# Tuning a nanobody against ribonuclease VapC

The target is ribonuclease VapC from Rhodospirillales: MSARIVDASVAVRWFFPEPGREEALGILRSASFLAAPDLIVPEVCNVAWKKVRLGQARPDQAMDISRRLRGFFADLAPSPTIAPRAVEIALEIGHPVYDCFYVALAEQRSLPLTTADRRLAARLAGTAYKGLVQPLGCQPLG

The starting binder is a nanobody: QVQLQESGGGLVQAGGSLRLSCAASGSTSGIKIMGWYRQAPGKQREFVAISGGSKIGYAGSVKGRFTISRDNAKNTVYLQMNSLEPEDTAVYYCNVERGATAYWGQGTQVTVSA

Modelled complex:
């Protein structure tokens, strides 16, 4: 599958040495159409800022991320347009709404959502949305 | 609102080719994402191909055999289907997105005989 939705947990791994980084970089090499809600930008930037505050990254790394992140995506879908469905999903499954924006976009496009967040993947496994999520490192051949 | 008109489906023997077209009309400004989906009898609708800006994505089962293209001046998306297999038999749907709203065509039947 050369088209997919990714969340901030995957995108963070493009820039930082987190477990699963090689799998996340593999998505950049294999996928020619990446999309996300536009909220991924402030989300990843905030992770970068926190890493600088904790001494785990340099300020210039955070600035670099802010300039480069959008260029990985074919589409950054406007979050306000996703919000009504994201809220419905969050209420249905009892889960924080930020993650549900990614689920809603994946649903709308019938594309897999790849995530490195094991808690999100586990939450979705017991719901109608389980078929949309592909945990990082569990990609089908095709 | 956006209206979609699909064409190009039909019956073809395995190994053959078809070209699907989908023309968008109505309130078409702001359409960025155009794509193709398909649904075989008794199965869920599945992703086939998607185009947004200069980026294109394919389902693994069709990569190398199908090509999506678009003519932005005509608000038309195409699907060139080569090396067709019986497993490609389905109703093919055009999809476009304008803002939060996804619009769907009525579908065009593609039948690939052995």
């Amino acid at each position: 599958m050369s088209a997919r939705i990714v969340d901030a947990s995957v995108a963070v791994r493009w820039f930082f040495p987190e477990p699963g980084r090689e799998e996340a970089l593999g998505i950049l090499r294999s996928a020619s159409f990446l999309a996300a809600p536009d909220l991924i930008v402030p989300e990843v930037c905030n992770v970068a800022w926190k890493k600088v505050r904790l001494g785990q990254a340099r300020p210039d790394q955070a600035m670099d991320i802010s300039r480069r992140l959008r260029g990985f995506f074919a589409d950054l879908a406007p979050s306000p347009t996703i919000a009504p469905r994201a809220v419905e999903i969050a209420l249905e499954i009892g889960h924080p709404v930020y993650d549900c924006f990614y689920v809603a976009l994946a649903e709308q496009r019938s594309l897999p959502l790849t995530t490195a967040d094991r808690r999100l993947a586990a939450r979705l496994a017991g719901t109608a949305y389980k078929g949309l999520v592909q945990p990082l490192g569990c990609q089908p051949l095709g | 609102q956006v209206q979609l008109q699909e064409s190009g489906g039909g019956l073809v023997q395995a190994g053959g080719s078809l070209r699907l077209s989908c023309a968008a009309s109505g309130s078409t400004s702001g359409i960025k994402i155009m794509g193709w989906y398909r649904q075989a009898p008794g199965k869920q609708r599945e992703f086939v191909a998607i185009s947004g800006g200069s980026k294109i994505g394919y389902a693994g089962s069709v990569k190398g055999r199908f090509t999506i293209s678009r003519d932005n001046a005509k608000n038309t998306v195409y699907l060139q289907m080569n090396s067709l297999e019986p497993e490609d038999t389905a109703v093919y749907y055009c999809n476009v997105e304008r803002g939060a709203t996804a619009y769907w065509g009525q579908g065009t039947q593609v039948t690939v005989s052995a």

Residues are numbered sequentially along each chain, not by an antibody scheme. The site includes the target's N-terminus (M1 to A3), S32 and the strand residue F33, a stretch from A74 to T81, and Q108 to L111, where a helix runs into a loop.

At the start, binder I33 in CDR1 and I50 and K55 in CDR2 gather around target F33. Binder I56 and Y58 make backbone hydrogen bonds, framework residues Y37 and F47 cover target R109 and L111, and CDR3 contributes E97 and A100.

All structures and outcomes here come from computational prediction of the interface, not from measurement. Each variant is built from and compared with the reference, the best design so far.

## 1. A100S

What happens when A100S adds a hydroxyl in CDR3?

Prediction: The variant is expected to be a much weaker binder. Binder A100 rests against target T81, but with serine the nanobody cannot be placed reliably. This spot may prefer a nonpolar group.

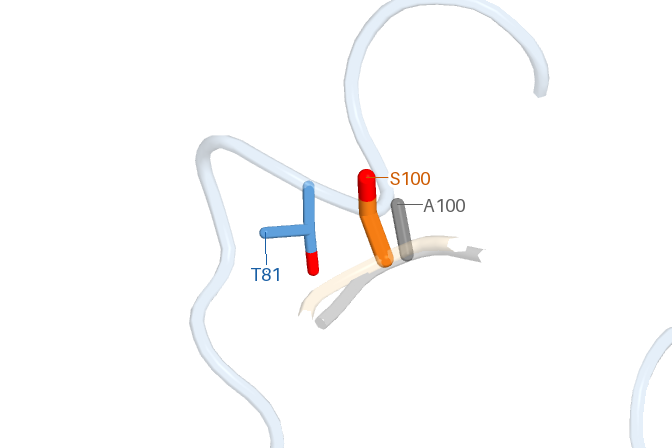
A100S beside target T81, overlaid on the reference pose, with the old side chain gray, the new one orange and target residues blue. These views use one predicted model apiece and draw its polar contacts as dashes; the text counts only contacts that most of the models share.

## 2. I56R/G57Q

How does CDR2 respond to the long polar side chains of I56R/G57Q?

Prediction: Predicted affinity is far lower. Binder I56 hydrogen-bonds through its backbone to target S32, while G57 grazes target S2, A3, S32 and F33. No dependable complex emerges, perhaps because the new side chains crowd this close approach.

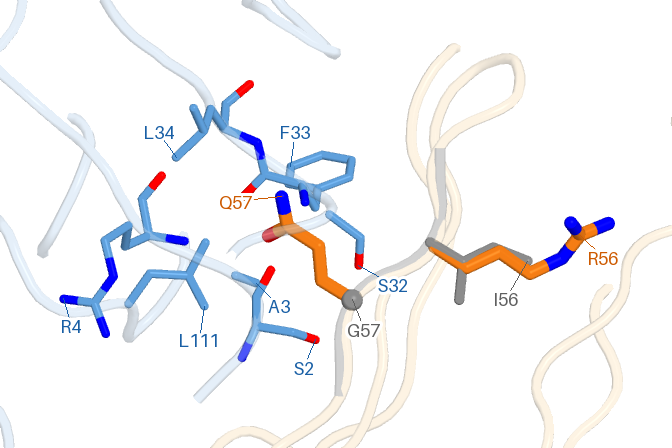
I56R/G57Q overlaid on the reference pose near target S2, A3, S32 and F33.

## 3. Y58N/E97H

What does Y58N/E97H do across CDR2 and CDR3?

Prediction: It comes out far behind in the prediction. Binder Y58 makes backbone hydrogen bonds with target S2, and E97 forms a salt bridge with target R109. The variant's placement is uncertain. Mostly neutral histidine would probably lose the bridge, though either change could be responsible.

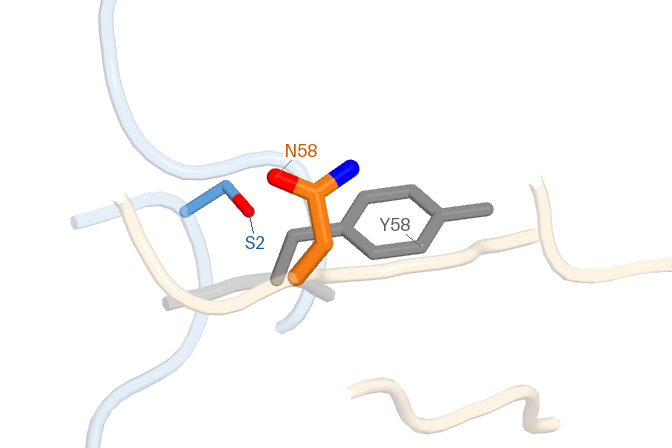
Y58N beside target S2.

## 4. I50Y/G52A

What follows when I50Y/G52A enlarges two CDR2 residues?

Prediction: The variant underperforms heavily in silico. Binder I50 lies against target F33, and G52 skims target F33 and A74. The variant has no clear binding position, possibly because space around that aromatic ring is limited.

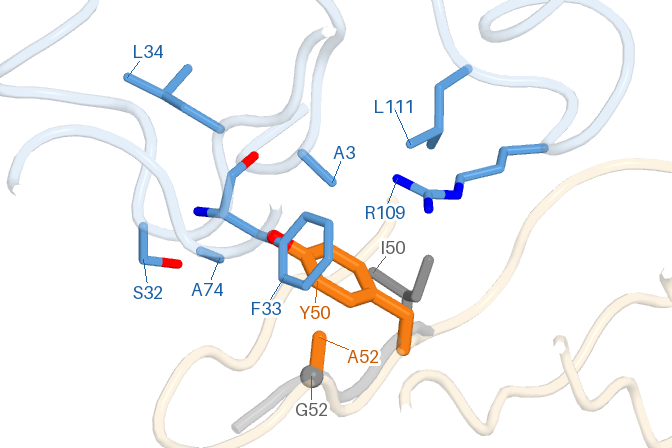
I50Y/G52A overlaid on the reference pose near target F33, A74 and L111.

## 5. G57K/A100F

How do the added charge and ring of G57K/A100F fare?

Prediction: This pair is predicted to bind much worse. The small binder residues sit near target S32 and T81, respectively, and replacing them leaves no trustworthy arrangement. Crowding at either place is plausible.

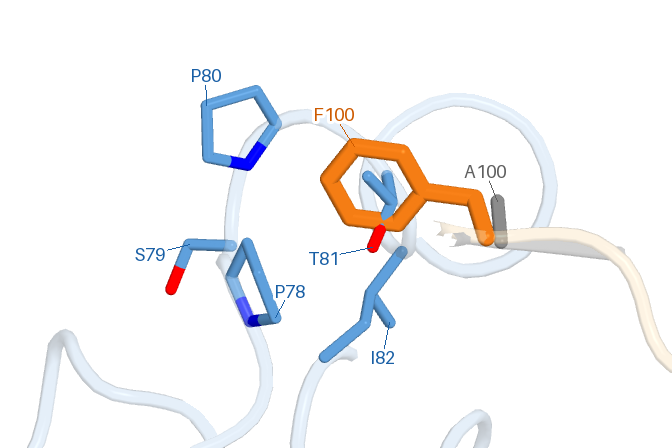
A100F overlaid on the reference pose near target P78, P80 and T81.

## 6. G52Y/G57A

What if G52Y/G57A gives side chains to two CDR2 glycines?

Prediction: Predicted affinity drops sharply. Both glycines only brush the target near its F33, yet the complex becomes uncertain without them. Glycine may allow a close fit or a backbone shape that other residues resist.

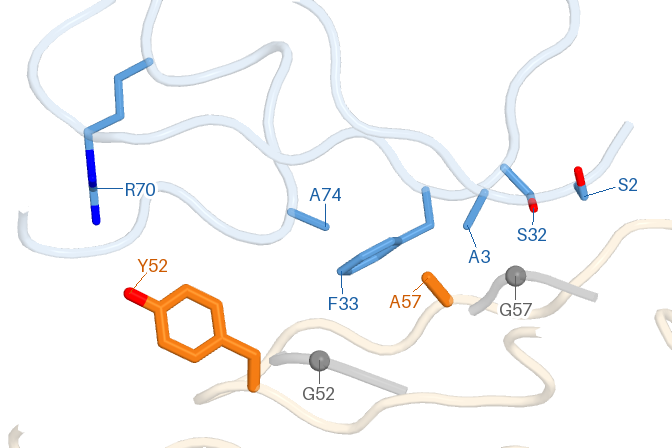
G52Y/G57A near target S2, S32, F33 and A74.

## 7. A100Y

How does A100Y, an aromatic change on its own, compare?

Prediction: It falls far behind in the prediction. No reliable contact replaces the one between binder A100 and target T81. Since serine also fares poorly, the position seems to favor a side chain that is both small and nonpolar.

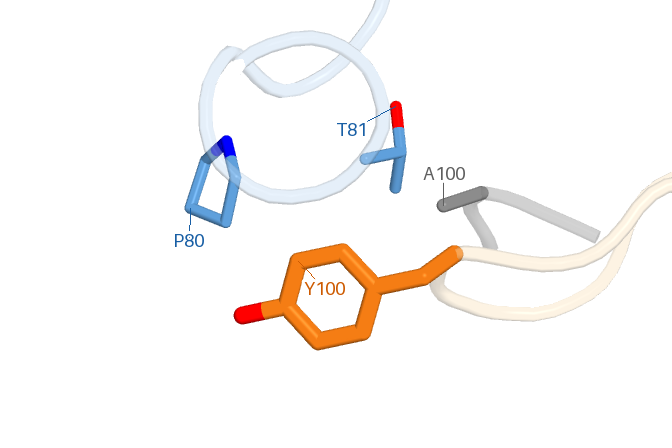
A100Y beside target P80 and T81.

## 8. S51G/G57R

What comes of trimming one CDR2 residue and extending another with S51G/G57R?

Prediction: A much weaker binder is expected. Both original residues lightly touch target F33, and the variant finds no convincing fit. Every replacement of binder G57 so far accompanies a large loss, although none is tested alone.

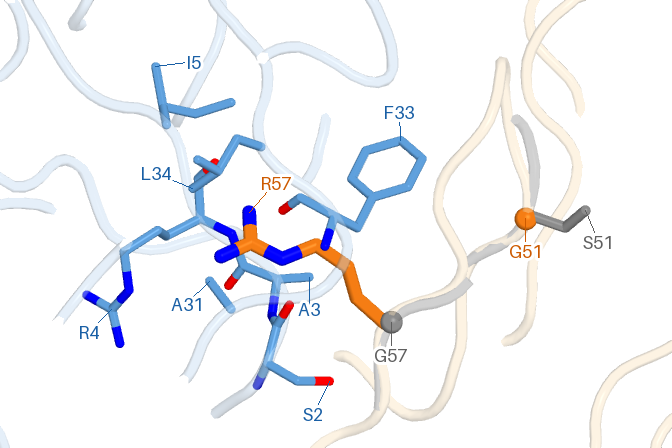
S51G/G57R overlaid on the reference pose near target S2, A3, R4 and F33.

## 9. S51D/G52T

How does S51D/G52T, an acid next to a branched residue, suit CDR2?

Prediction: In silico, it underperforms by a wide margin. The original pair makes only glancing contact with target F33, and the new contacts cannot be assigned. Threonine might strain the loop, or aspartate might be repelled by target D75.

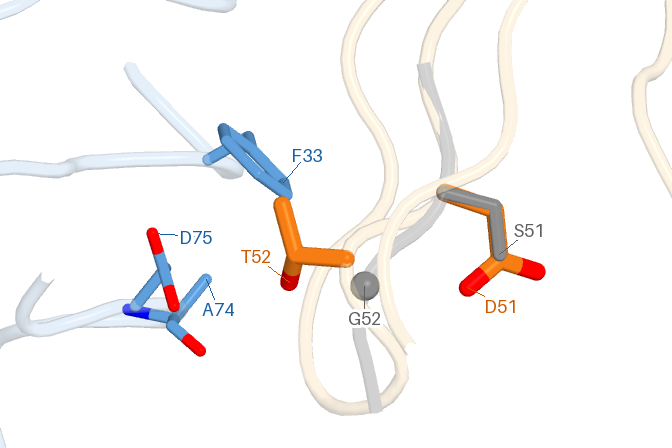
S51D/G52T overlaid on the reference pose near target F33, A74 and D75.

## 10. I33K/E97H

What happens when I33K/E97H makes CDR1 and CDR3 more positive?

Prediction: The variant is predicted to bind far worse. Binder I33 sits against target F33 and D75, and binder E97 pairs with target R109. The variant's docking is unresolved, plausibly because it gives up both hydrophobic packing and a salt bridge.

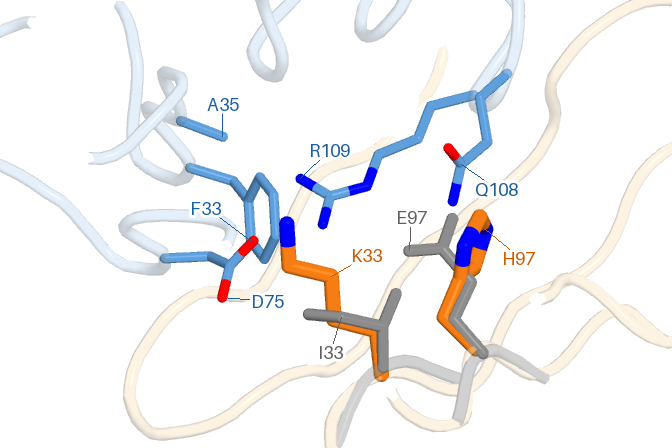
I33K/E97H overlaid on the reference pose near target F33, D75 and R109.

## 11. K32R/R98Q

What happens when K32R/R98Q exchanges basic residues in CDR1 and CDR3?

Prediction: Predicted affinity is far higher, and both changes enter the reference. Binder K32 only grazes target A74 and D75, whereas R32 forms a salt bridge with target D75 and leans on target P78, despite the positive target R109 nearby.

Arginine's broad, flat charged group may reach the acid more effectively. Binder position 98 makes no lasting contact before or after, so the contacts point to R32, but the changes are not tested separately.

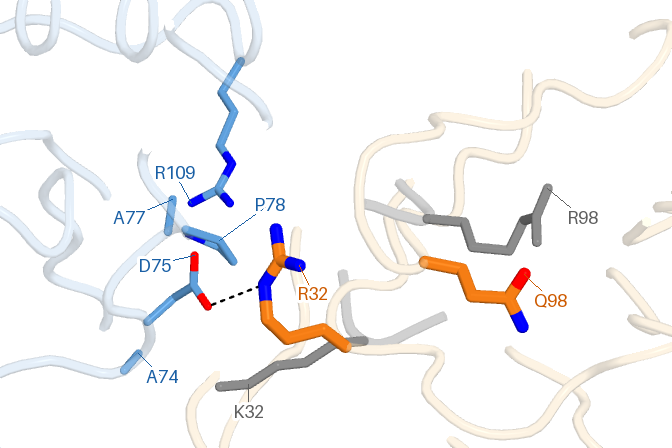
K32R/R98Q with target A74, D75, P78 and R109.

## 12. S54G

Does removing a CDR2 side chain with S54G matter?

Prediction: The variant comes out ahead in the prediction and becomes the reference. Neither serine nor glycine here touches the target consistently, so the contacts do not explain the gain. Glycine may ease the loop's turn.

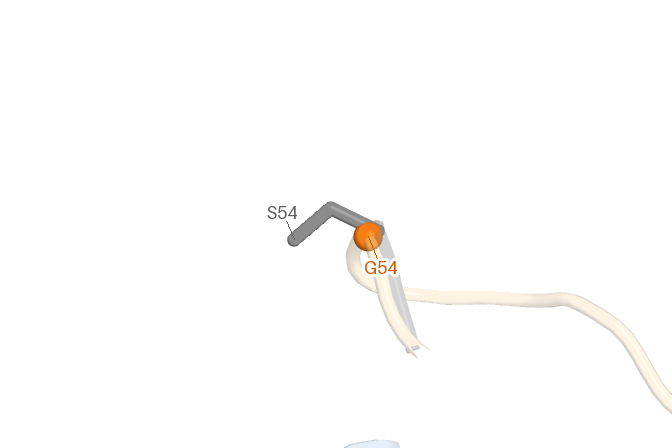
S54G, with no target residue close enough to be drawn.

## 13. E97N

What does E97N do by putting a shorter, neutral amide in CDR3?

Prediction: It is expected to be a much weaker binder. In the reference, E97 bridges to target R109 and hydrogen-bonds to target Q108, though it lies near the like-charged target D75. N97 scarcely reaches target R109, and binder R32 loses its salt bridge too.

New packing of binder Y37 against target S110 and binder K55 against target F33 does not compensate. Glutamate's charge and reach appear to support this whole charged cluster.

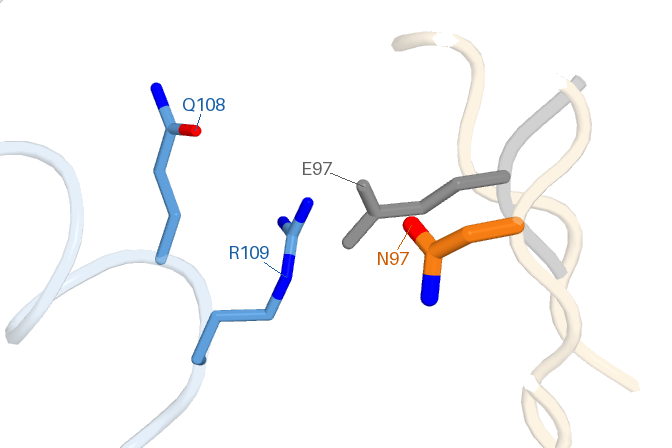
E97N beside target Q108 and R109.

## 14. S29F/I56T

How does S29F/I56T fare, with a ring in CDR1 and a hydroxyl in CDR2?

Prediction: It outperforms the reference in silico, and both changes are kept. Binder position 29 has no persistent contact either way, and T56 retains the backbone hydrogen bond to target S32. Elsewhere, binder I33 gains packing against target R109, and E97 is no longer close to target D75. The benefit may be indirect and cannot be assigned to either change.

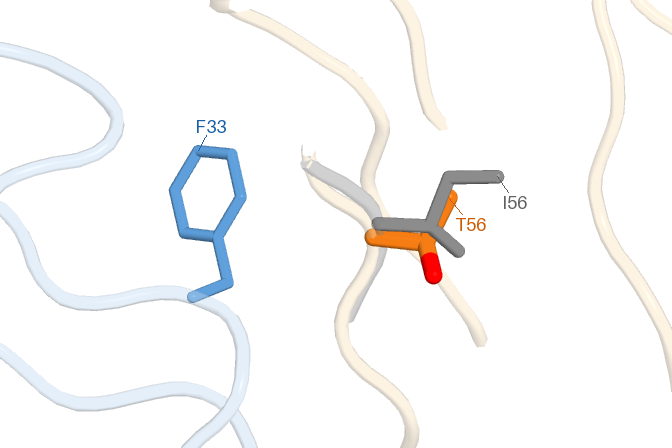
I56T beside target F33.

## 15. G52Y/T56F

What do two aromatic rings, G52Y/T56F, bring to CDR2?

Prediction: Predicted affinity is much lower. Binder G52 skims target F33 and A74, and T56 bonds to target S32, but the variant cannot be positioned with confidence. Bulk may keep this loop from settling onto the target.

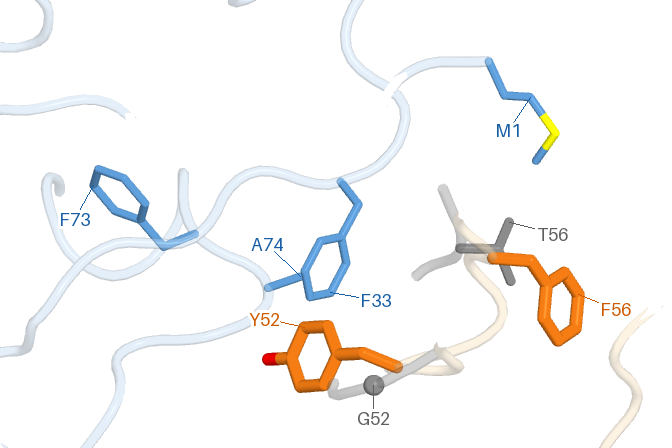
G52Y/T56F near target M1, F33, F73 and A74.

## 16. I50G/K55R

What results when I50G/K55R removes one CDR2 side chain and enlarges another?

Prediction: The variant finishes far behind in the prediction. G50 retains little of isoleucine's contact with target F33. R55 keeps lysine's packing against target A74, adds packing against target S32, and hydrogen-bonds to the backbones of target S32 and G71.

Meanwhile, binder I33, F47 and E97 lose contacts with target R109, M1 and Q108, respectively. The new hydrogen bonds apparently cannot offset a looser fit elsewhere.

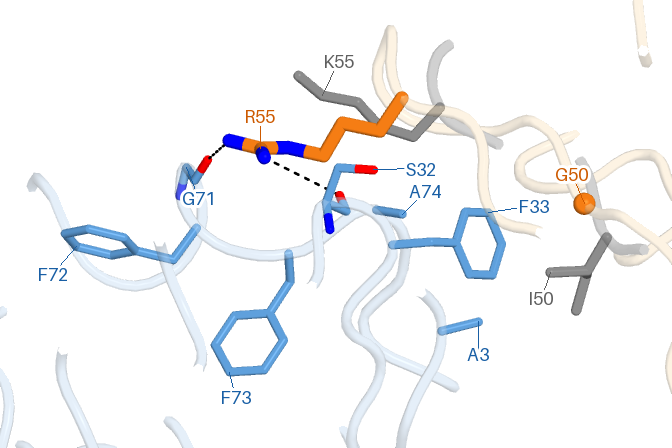
I50G/K55R near target S32, F33, G71 and A74.

## 17. I33M/G52A

How do the nonpolar changes I33M/G52A play out in CDR1 and CDR2?

Prediction: The variant is predicted to bind worse, so the reference stands. A52 packs against target F33, which glycine only brushes. However, M33 gives up isoleucine's packing against target D75 and R109, keeping just a faint touch on the latter. That loss may outweigh the new contact.

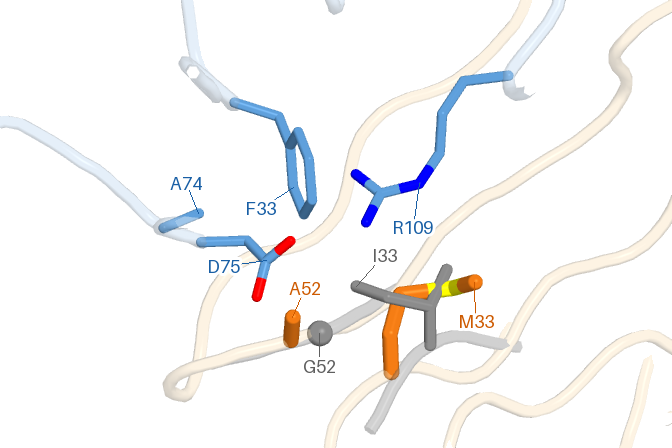
I33M/G52A near target F33, A74, D75 and R109.

## What this target wants from a binder

The best design carries S29F/K32R/S54G/I56T/R98Q. It has a confidently modelled interface and is predicted to bind far better than the start.

Its sequence is: QVQLQESGGGLVQAGGSLRLSCAASGSTFGIRIMGWYRQAPGKQREFVAISGGGKTGYAGSVKGRFTISRDNAKNTVYLQMNSLEPEDTAVYYCNVEQGATAYWGQGTQVTVSA

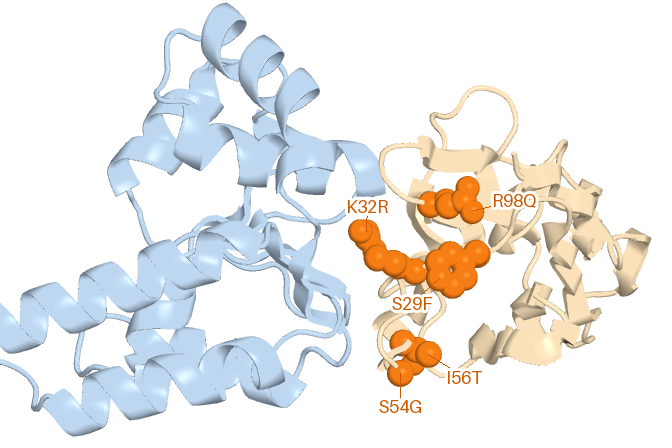
The final complex, with the target pale blue, the binder pale orange and side chains that differ from the start as orange spheres.

The predictions favor complementary charges at target D75 and R109, supplied by binder R32 and E97. The evidence is most direct for glutamate, whose replacement by asparagine alone is very costly. Binder I33 packs against both target residues, while Y37 lies against target R109 and hydrogen-bonds to its backbone.

They also favor well-fitted nonpolar packing: binder I50 on target F33 and a small A100 on target T81. Binder F47, never varied, covers target M1, A3, S110 and L111, and binder K55 rests on target A74. Binder T56 and Y58 hold target S32 and S2 through backbone hydrogen bonds, and a compact CDR2 with glycines at 52, 54 and 57 is preferred.

The predictions disfavor neutralizing binder E97, putting a polar or aromatic residue at 100, replacing the isoleucines at 33 and 50, and adding bulk at 52, 56 or 57. Except at 97 and 100, these warnings rest on paired changes, so each position's share remains uncertain.